A minibinder against a putative rose response regulator

The target is a putative response regulator and transcription factor of the RR-A-type family from Rosa, possibly a single domain of it: MSFLVLRTPEVEQQKMMVGEKKIYALIVEDDRVTQMRHRMLLKRFKCESHVAGNGKEAIDLFRSGASFDVVLMDMEMPVMNGLEATKELRAMGFEGHIVGVTSRDLDFAKQVFNEAGADSCYEKPLTPEYVTSILQEINDN

The starting design is an 87-residue minibinder: MRRRRRRRRRRRRRKKRPIARRLLRLVRQARRRHRGNREFDEVYDLMELALSDDVDDEDFEQLIEILRDIFRRHDRELYRLFLRILQ

Predicted structure:
């Protein structure tokens, strides 16, 4: 699916990258402060990012043929929450890295995100150390 | 005089770090006045990240609009100080 989508320089930059190539991230988050924090952190690590304001926007991006190496999925969002969005992405066949991001109850969030199909889960606020761990997870796979 | 004003505005935009430091101090004051307000806590953390990195003009303008909204909603006195920092 993502292999067949990308034929332009702009689309090629959205491809999954490992090592010296760029990592493309989708930030699924409704809060402007958190969106900006995640963008700035990913930029520090030379990752490209796009923002979806809720789970439905994220799903719509994938339906339009966009591809990403990692999805940072916020848990609590209006319209479609992060667990619903994670399940839908997996049901659509997305096999890339999905990272749950939660503001509380990390143990519970880890459990429910894992059950929904996410690969890992981290507590807000995201830190440079957490981003390093996330990038290692992607590289190990 | 008009030229000097335009040059100062451009320099303030290009010299985002000094403005961000003044805004961080204001957010710190807001946190003390509004203990428990998560919006001030979250934006404080964001401002520290911005100061530790070379934020581009687009992100800096977004940060300013976030601060404008938060101050306007929560503290009129600090909002006026915020506006003075931007002048």
């Amino acid at each position: 699916m993502s292999f067949l989508v990308l034929r332009t320089p702009e689309v090629e930059q959205q491809k999954m990258m490992v090592g010296e190539k760029k990592i493309y991230a989708l930030i699924v988050e409704d809060d402007r402060v958190t969106q900006m924090r995640h963008r700035m952190l990913l930029k520090r690590f030379k990752c490209e990012s796009h923002v979806a304001g809720n789970g439905k926007e994220a799903i719509d991006l994938f339906r339009s043929g966009a591809s990403f190496d990692v999805v940072l999925m916020d848990m609590e969002m209006p319209v479609m929450n992060g667990l619903e969005a994670t399940k839908e992405l997996r049901a659509m066949g997305f096999e890339g890295h999905i990272v749950g991001v939660t503001s509380r109850d990390l143990d519970f969030a880890k459990q429910v995100f894992n059950e929904a199909g996410a690969d890992s889960c981290y507590e807000k606020p995201l830190t440079p150390e957490y981003v390093t761990s996330i990038l290692q997870e992607i590289n190990d796979n | 005089m008009r030229r000097r004003r335009r040059r100062r505005r451009r320099r303030r935009r290009r010299k985002k770090r000094p403005i961000a430091r003044r805004l961080l101090r204001l957010v710190r004051q807001a946190r003390r006045r509004h203990r428990g307000n998560r919006e001030f806590d979250e934006v404080y953390d964001l401002m520290e990240l911005a100061l530790s990195d070379d934020v581009d003009d687009e992100d800096f303008e977004q940060l300013i609009e976030i601060l404008r909204d938060i101050f306007r909603r929560h503290d009129r006195e600090l909002y006026r100080l915020f506006l003075r920092i931007l002048q």

The site is a helical stretch of the target, R32 to R44, with the loop residue D31 just before it. Nonpolar V33, M36, M40 and L41 lie among basic R32, R37, R39, K43 and R44. The binder meets them with its second helix, its third helix and the connecting loop. All structures and changes in binding described here are computed, not measured. Mutated positions always belong to the binder, and the starting design is the first lead.

The first step changes L to Q at position 46, V to I at 55, Q to N at 62 and L to F at 63. L46 rests on target V33, M36, R37 and M40, V55 grazes M40, and Q62 and L63 lie against M36. Engineered into the current lead, the mutations are predicted to loosen binding, and they are dropped. Q46 hydrogen-bonds to the backbone of target V33 but leaves M40, as does I55, while N62 and F63 stay on M36. Lost nonpolar contact may be the cost, though no one mutation can be blamed.

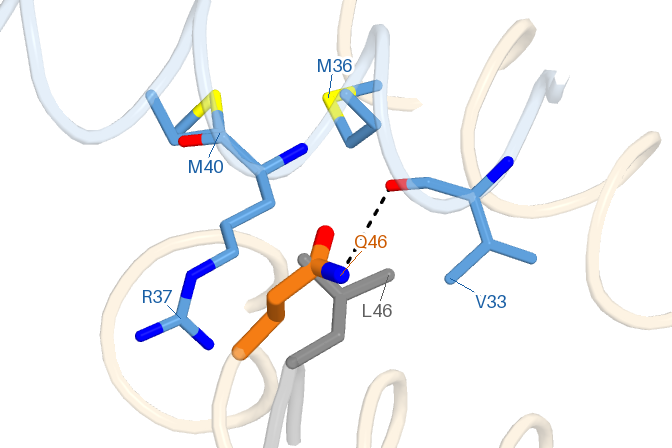
L to Q at position 46 beside target V33, M36, R37 and M40, with the old side chain gray, the new one orange and target residues blue. These views use one predicted model apiece and draw its polar contacts as dashes; the text counts only contacts that most of the models share.

Next comes D to E at position 59, where the third-helix aspartate forms salt bridges with target R39 and K43. Taken on its own, it appears to disfavor predicted binding and is not kept. E59 pairs only with K43, suggesting that the shorter acid fits better between these charges in this setting.

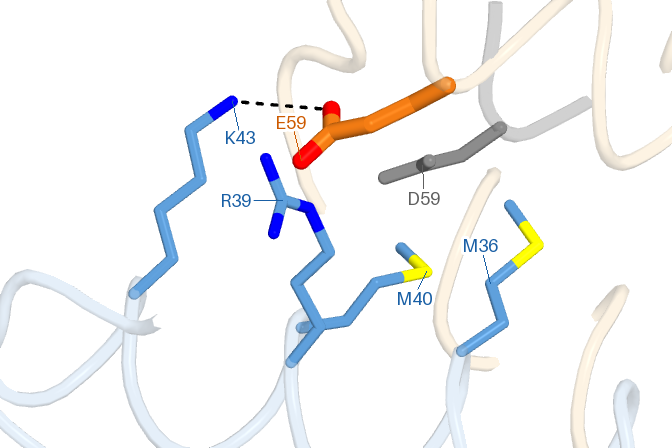
D to E at position 59, with target M36, R39, M40 and K43.

The next step pairs D to S at position 45 with L to E at 49, both in the second helix. D45 makes a backbone hydrogen bond with target R37, and L49 lies against R37, M40 and L41. The variant should bind less tightly than the current lead, which stands. S45 hydrogen-bonds to R37, and E49 forms salt bridges with R37 and R44 but leaves L41. The ion pairs may not repay placing a charge against M40.

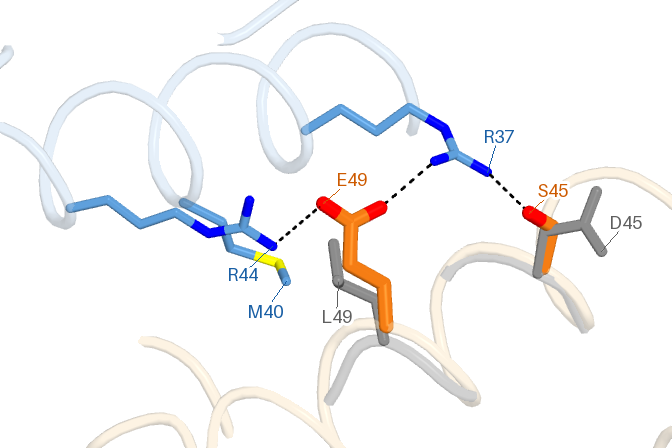
L to E at position 49 and D to S at 45, with target R37, M40 and R44 and the old binder laid onto the new pose.

E to I at position 42 is then combined with D to E at 59. E42 sits near the like charge of target D31, and D59 bridges target R39 and K43. In the current lead, the pair is predicted to loosen binding greatly and is discarded. I42 only brushes target V33, E59 again loses R39, and binder D45 and S52 lose their hydrogen bonds. Any relief of repulsion seems to be outweighed.

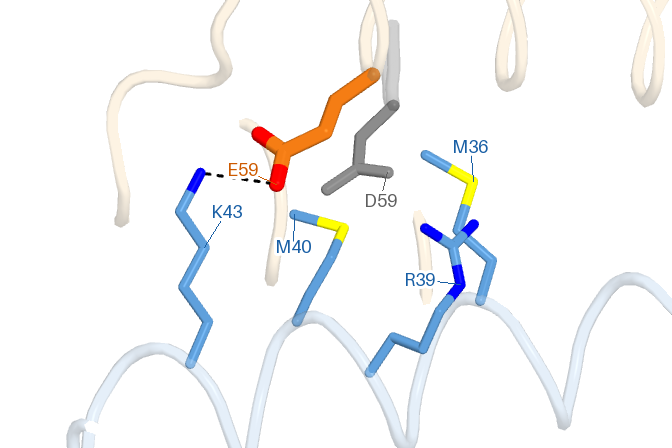
D to E at position 59, with target M36, R39, M40 and K43.

Position 63, where a third-helix leucine rests on target M36, goes from L to Q. Alone, this appears to disfavor predicted binding strongly, so leucine stays. Q63 still touches M36, so contacts do not explain the loss. A polar amide probably suits the methionine, or the binder's own core, poorly.

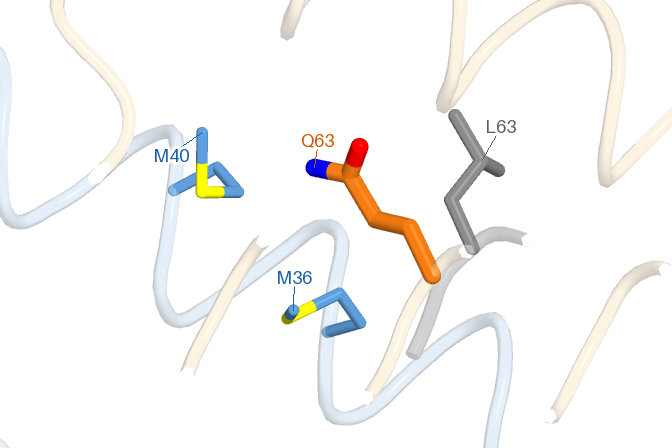
L to Q at position 63, with target M36 and M40.

The following step is L to V at position 49, whose leucine contacts target R37, M40 and L41. The variant is expected to bind more tightly and becomes the current lead. V49 keeps the same partners, and binder A50 and D59 now reach M40, although polar links from binder D45, S52 and D53 are lost. The smaller nonpolar side chain may let the binder settle closer around M40.

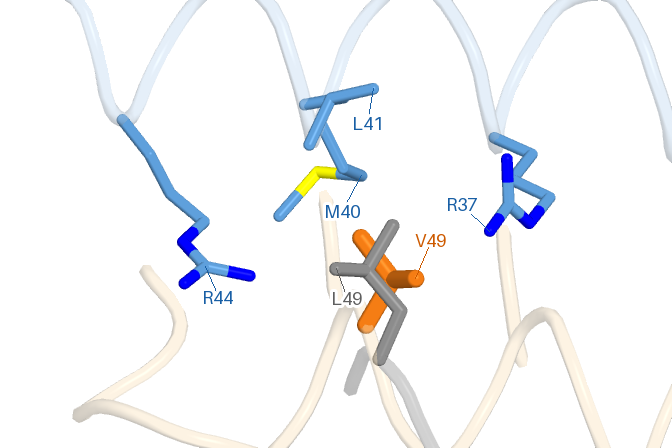
L to V at position 49, with target R37, M40, L41 and R44.

D to E at position 59 is tried on this lead, where D59 bridges target R39 and K43 and also touches M40. The mutation is predicted to loosen binding sharply and is not retained. E59 holds only K43, and binder Q62 loses a hydrogen bond to target R39. Releasing that arginine is a plausible cause.

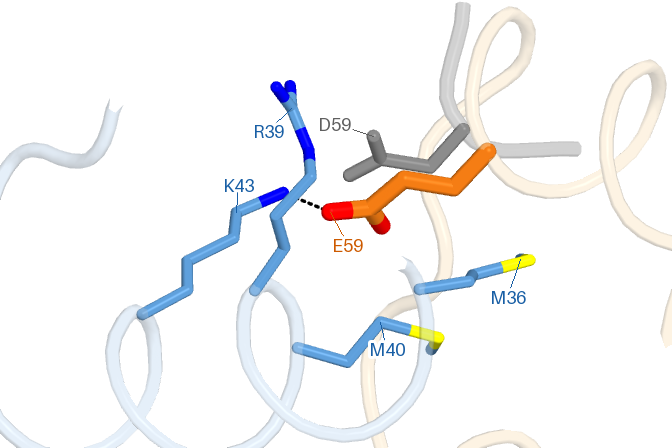
D to E at position 59, with target M36, R39, M40 and K43.

Next are V to F at position 43 and I to W at 66. V43 skims target V33, while I66 lies on R32, V33 and M36. Together they appear to disfavor predicted binding heavily and are set aside. The complex cannot be modelled reliably, so crowding by the aromatic rings is only a conjecture.

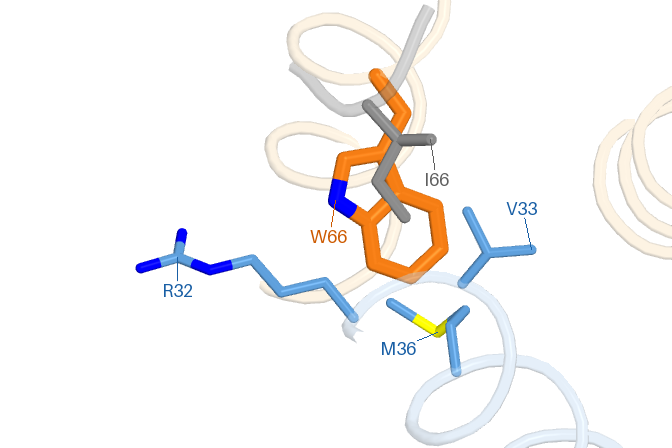
I to W at position 66, with target R32, V33 and M36.

Another step joins L to A at position 63 with I to Y at 70. L63 sits against target M36, and I70 is at the fringe of V33. The variant should bind far less tightly than the current lead, which is unchanged. A63 scarcely reaches M36, Y70 finds no stable partner, and binder V49 slips off target R37 and L41. A gap beside M36 may contribute, though the mutations are not separated.

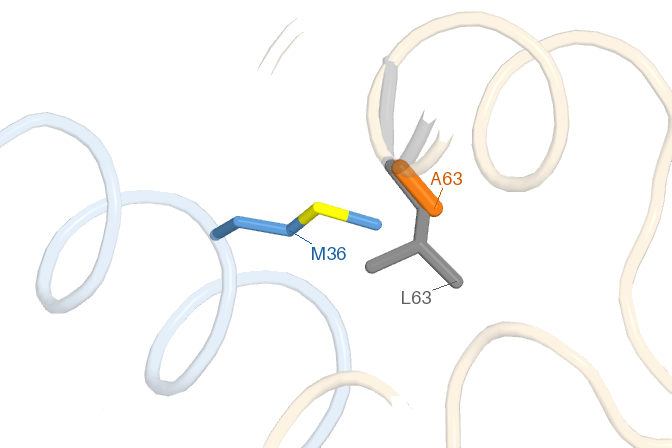
L to A at position 63, with target M36.

Position 50, a second-helix alanine against target M40, goes from A to L. Engineered into the current lead, this is predicted to weaken binding greatly, and alanine remains. L50 reaches both M36 and M40, but binder V49 loses target R37, M40 and L41. The added bulk probably props the helices apart.

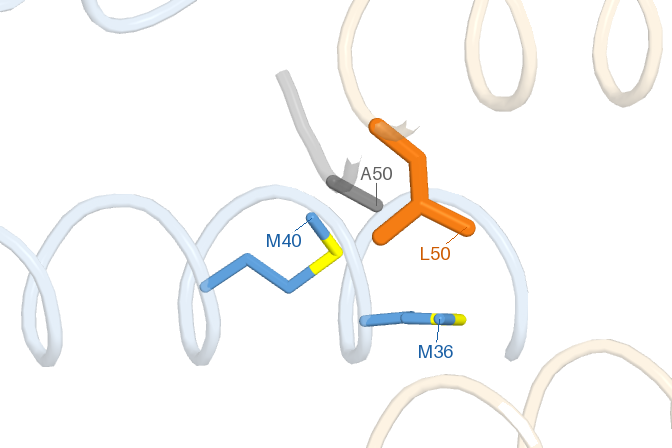
A to L at position 50, with target M36 and M40.

The next mutations are E to R at position 39 and Q to E at 62. Binder E39 has no lasting target contact, while Q62 touches target M36 and hydrogen-bonds to target R39. Taken together, they appear to favor predicted binding, and both enter the lead. Binder R39 forms a salt bridge with target D31 and lies on V33, while E62 stays on M36 and pairs with target R39. Matching charges probably helps, though the share of each is unknown.

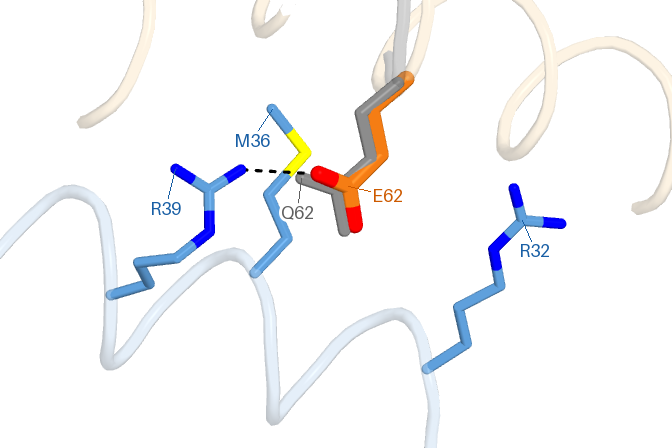
Q to E at position 62, with target R32, M36 and R39.

One step then combines D to S at position 45, S to T at 52, D to V at 53 and D to E at 59. D45 now only grazes target R37, S52 and D53 graze R44, and D59 contacts R39, M40 and K43. The variant is expected to bind more tightly and becomes the current lead. S45 hydrogen-bonds to R37, T52 stays marginal, and V53 in the loop covers M40, K43 and R44. E59 lies along M36 and M40 and pairs with K43, which trades its salt bridge with binder D56 for a backbone hydrogen bond with binder D54. With E62 holding target R39, glutamate at 59 may now be affordable, but the gain belongs to the group.

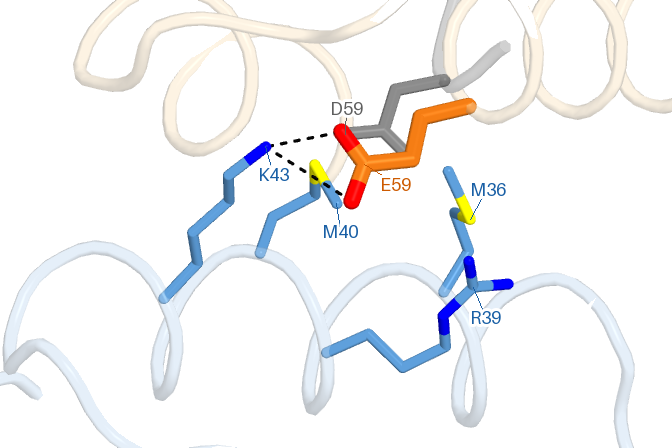
D to E at position 59, with target M36, R39, M40 and K43.

E to G at position 58 replaces a third-helix residue with no persistent target contact. In the current lead, it is predicted to preserve binding, and it is not adopted. G58 also finds no partner, consistent with a position outside the interface.

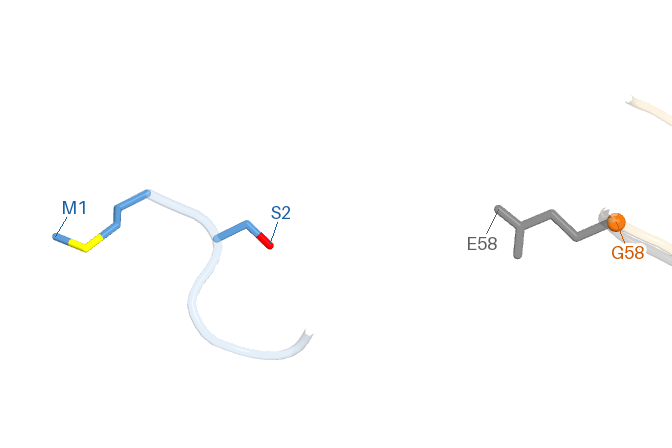
E to G at position 58, with target M1 and S2.

R to N at position 39 comes with L to E at 46. Binder R39 pairs with target D31 and touches V33, and L46 lies on V33, M36 and R37. Jointly they appear to disfavor predicted binding strongly and are dropped. No dependable structure emerges, but losing an ion pair and burying an acid could both be costly.

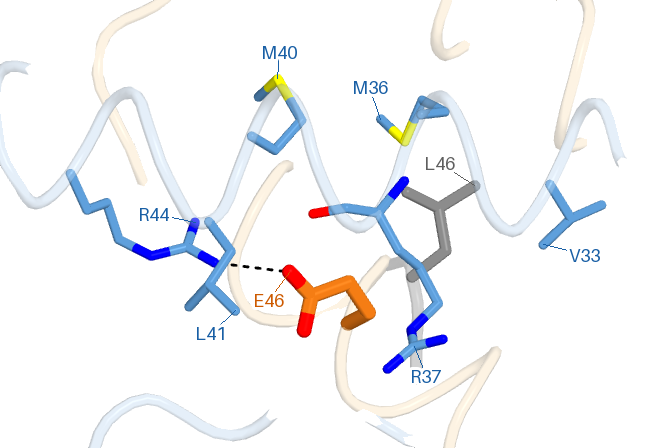
L to E at position 46, with target V33, M36, R37, M40, L41 and R44.

D to N at position 69 alters a third-helix aspartate that pairs with target R32 in this lead. The variant should bind about as well as the current lead, which is retained. N69 hardly touches R32, suggesting that this salt bridge adds little.

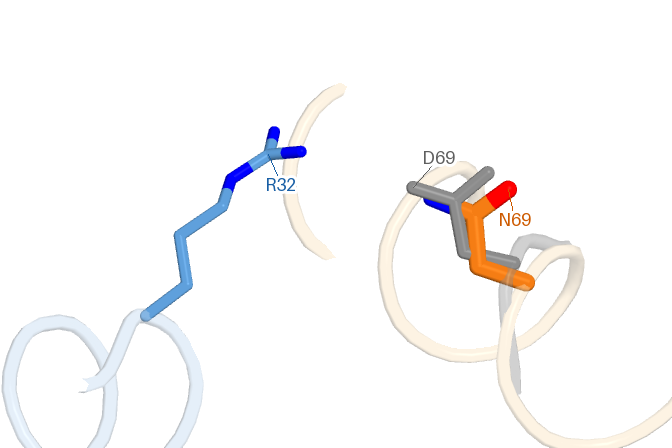
D to N at position 69, with target R32.

E to D at position 59 is then joined with I to V at 66. E59 contacts target M36, M40 and K43, and I66 rests on R32 and M36. Engineered into the current lead, the pair is predicted to loosen binding and is not kept. D59 bridges target R39 and K43, but binder E62 loses its salt bridge and both shortened side chains leave M36. Uncovering that methionine may explain the result.

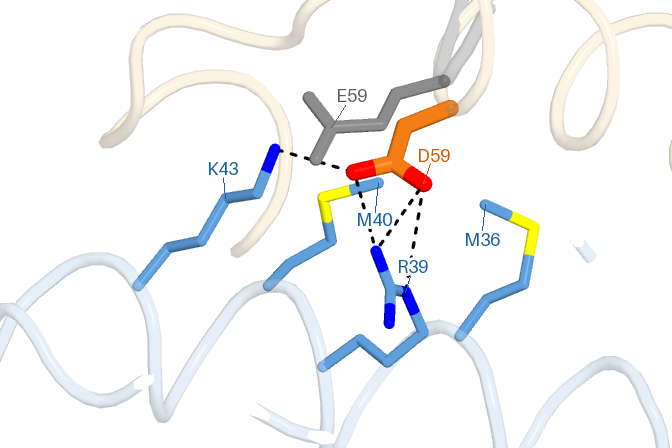
E to D at position 59, with target M36, R39, M40 and K43.

The best design carries R39, S45, V49, T52, V53, E59 and E62. Its interface is modelled with confidence, and it is predicted to bind far more tightly than the start: MRRRRRRRRRRRRRKKRPIARRLLRLVRQARRRHRGNRRFDEVYSLMEVALTVDVDDEEFEELIEILRDIFRRHDRELYRLFLRILQ

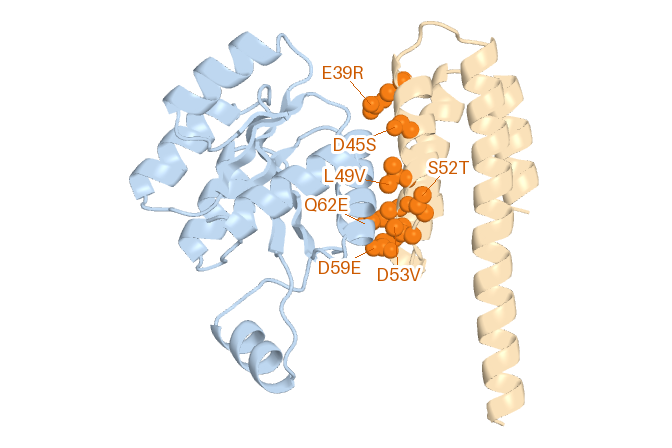
The whole final complex, with the target pale blue, the binder pale orange and side chains that differ from the start as orange spheres.

The predictions favor a close nonpolar fit over target V33, M36 and M40, supplied by binder L46, V49, L63 and I66 and extended by V53. Size matters: valine is preferred to leucine at 49, and alanine to leucine at 50. Around this center, the favored design places arginine at 39 against target D31, serine at 45 against R37, and acids at 62 and 59 against target R39 and K43. The acid at 59 depends on its neighbors, with aspartate favored alone and glutamate succeeding only in the remodelled interface. Positions 58 and 69 appear tolerant. The predictions argue against a polar residue at 63 and, less directly because other mutations accompanied them, against polar residues at 46 and 49, a cavity at 63 or 66, and large rings at 43 and 66.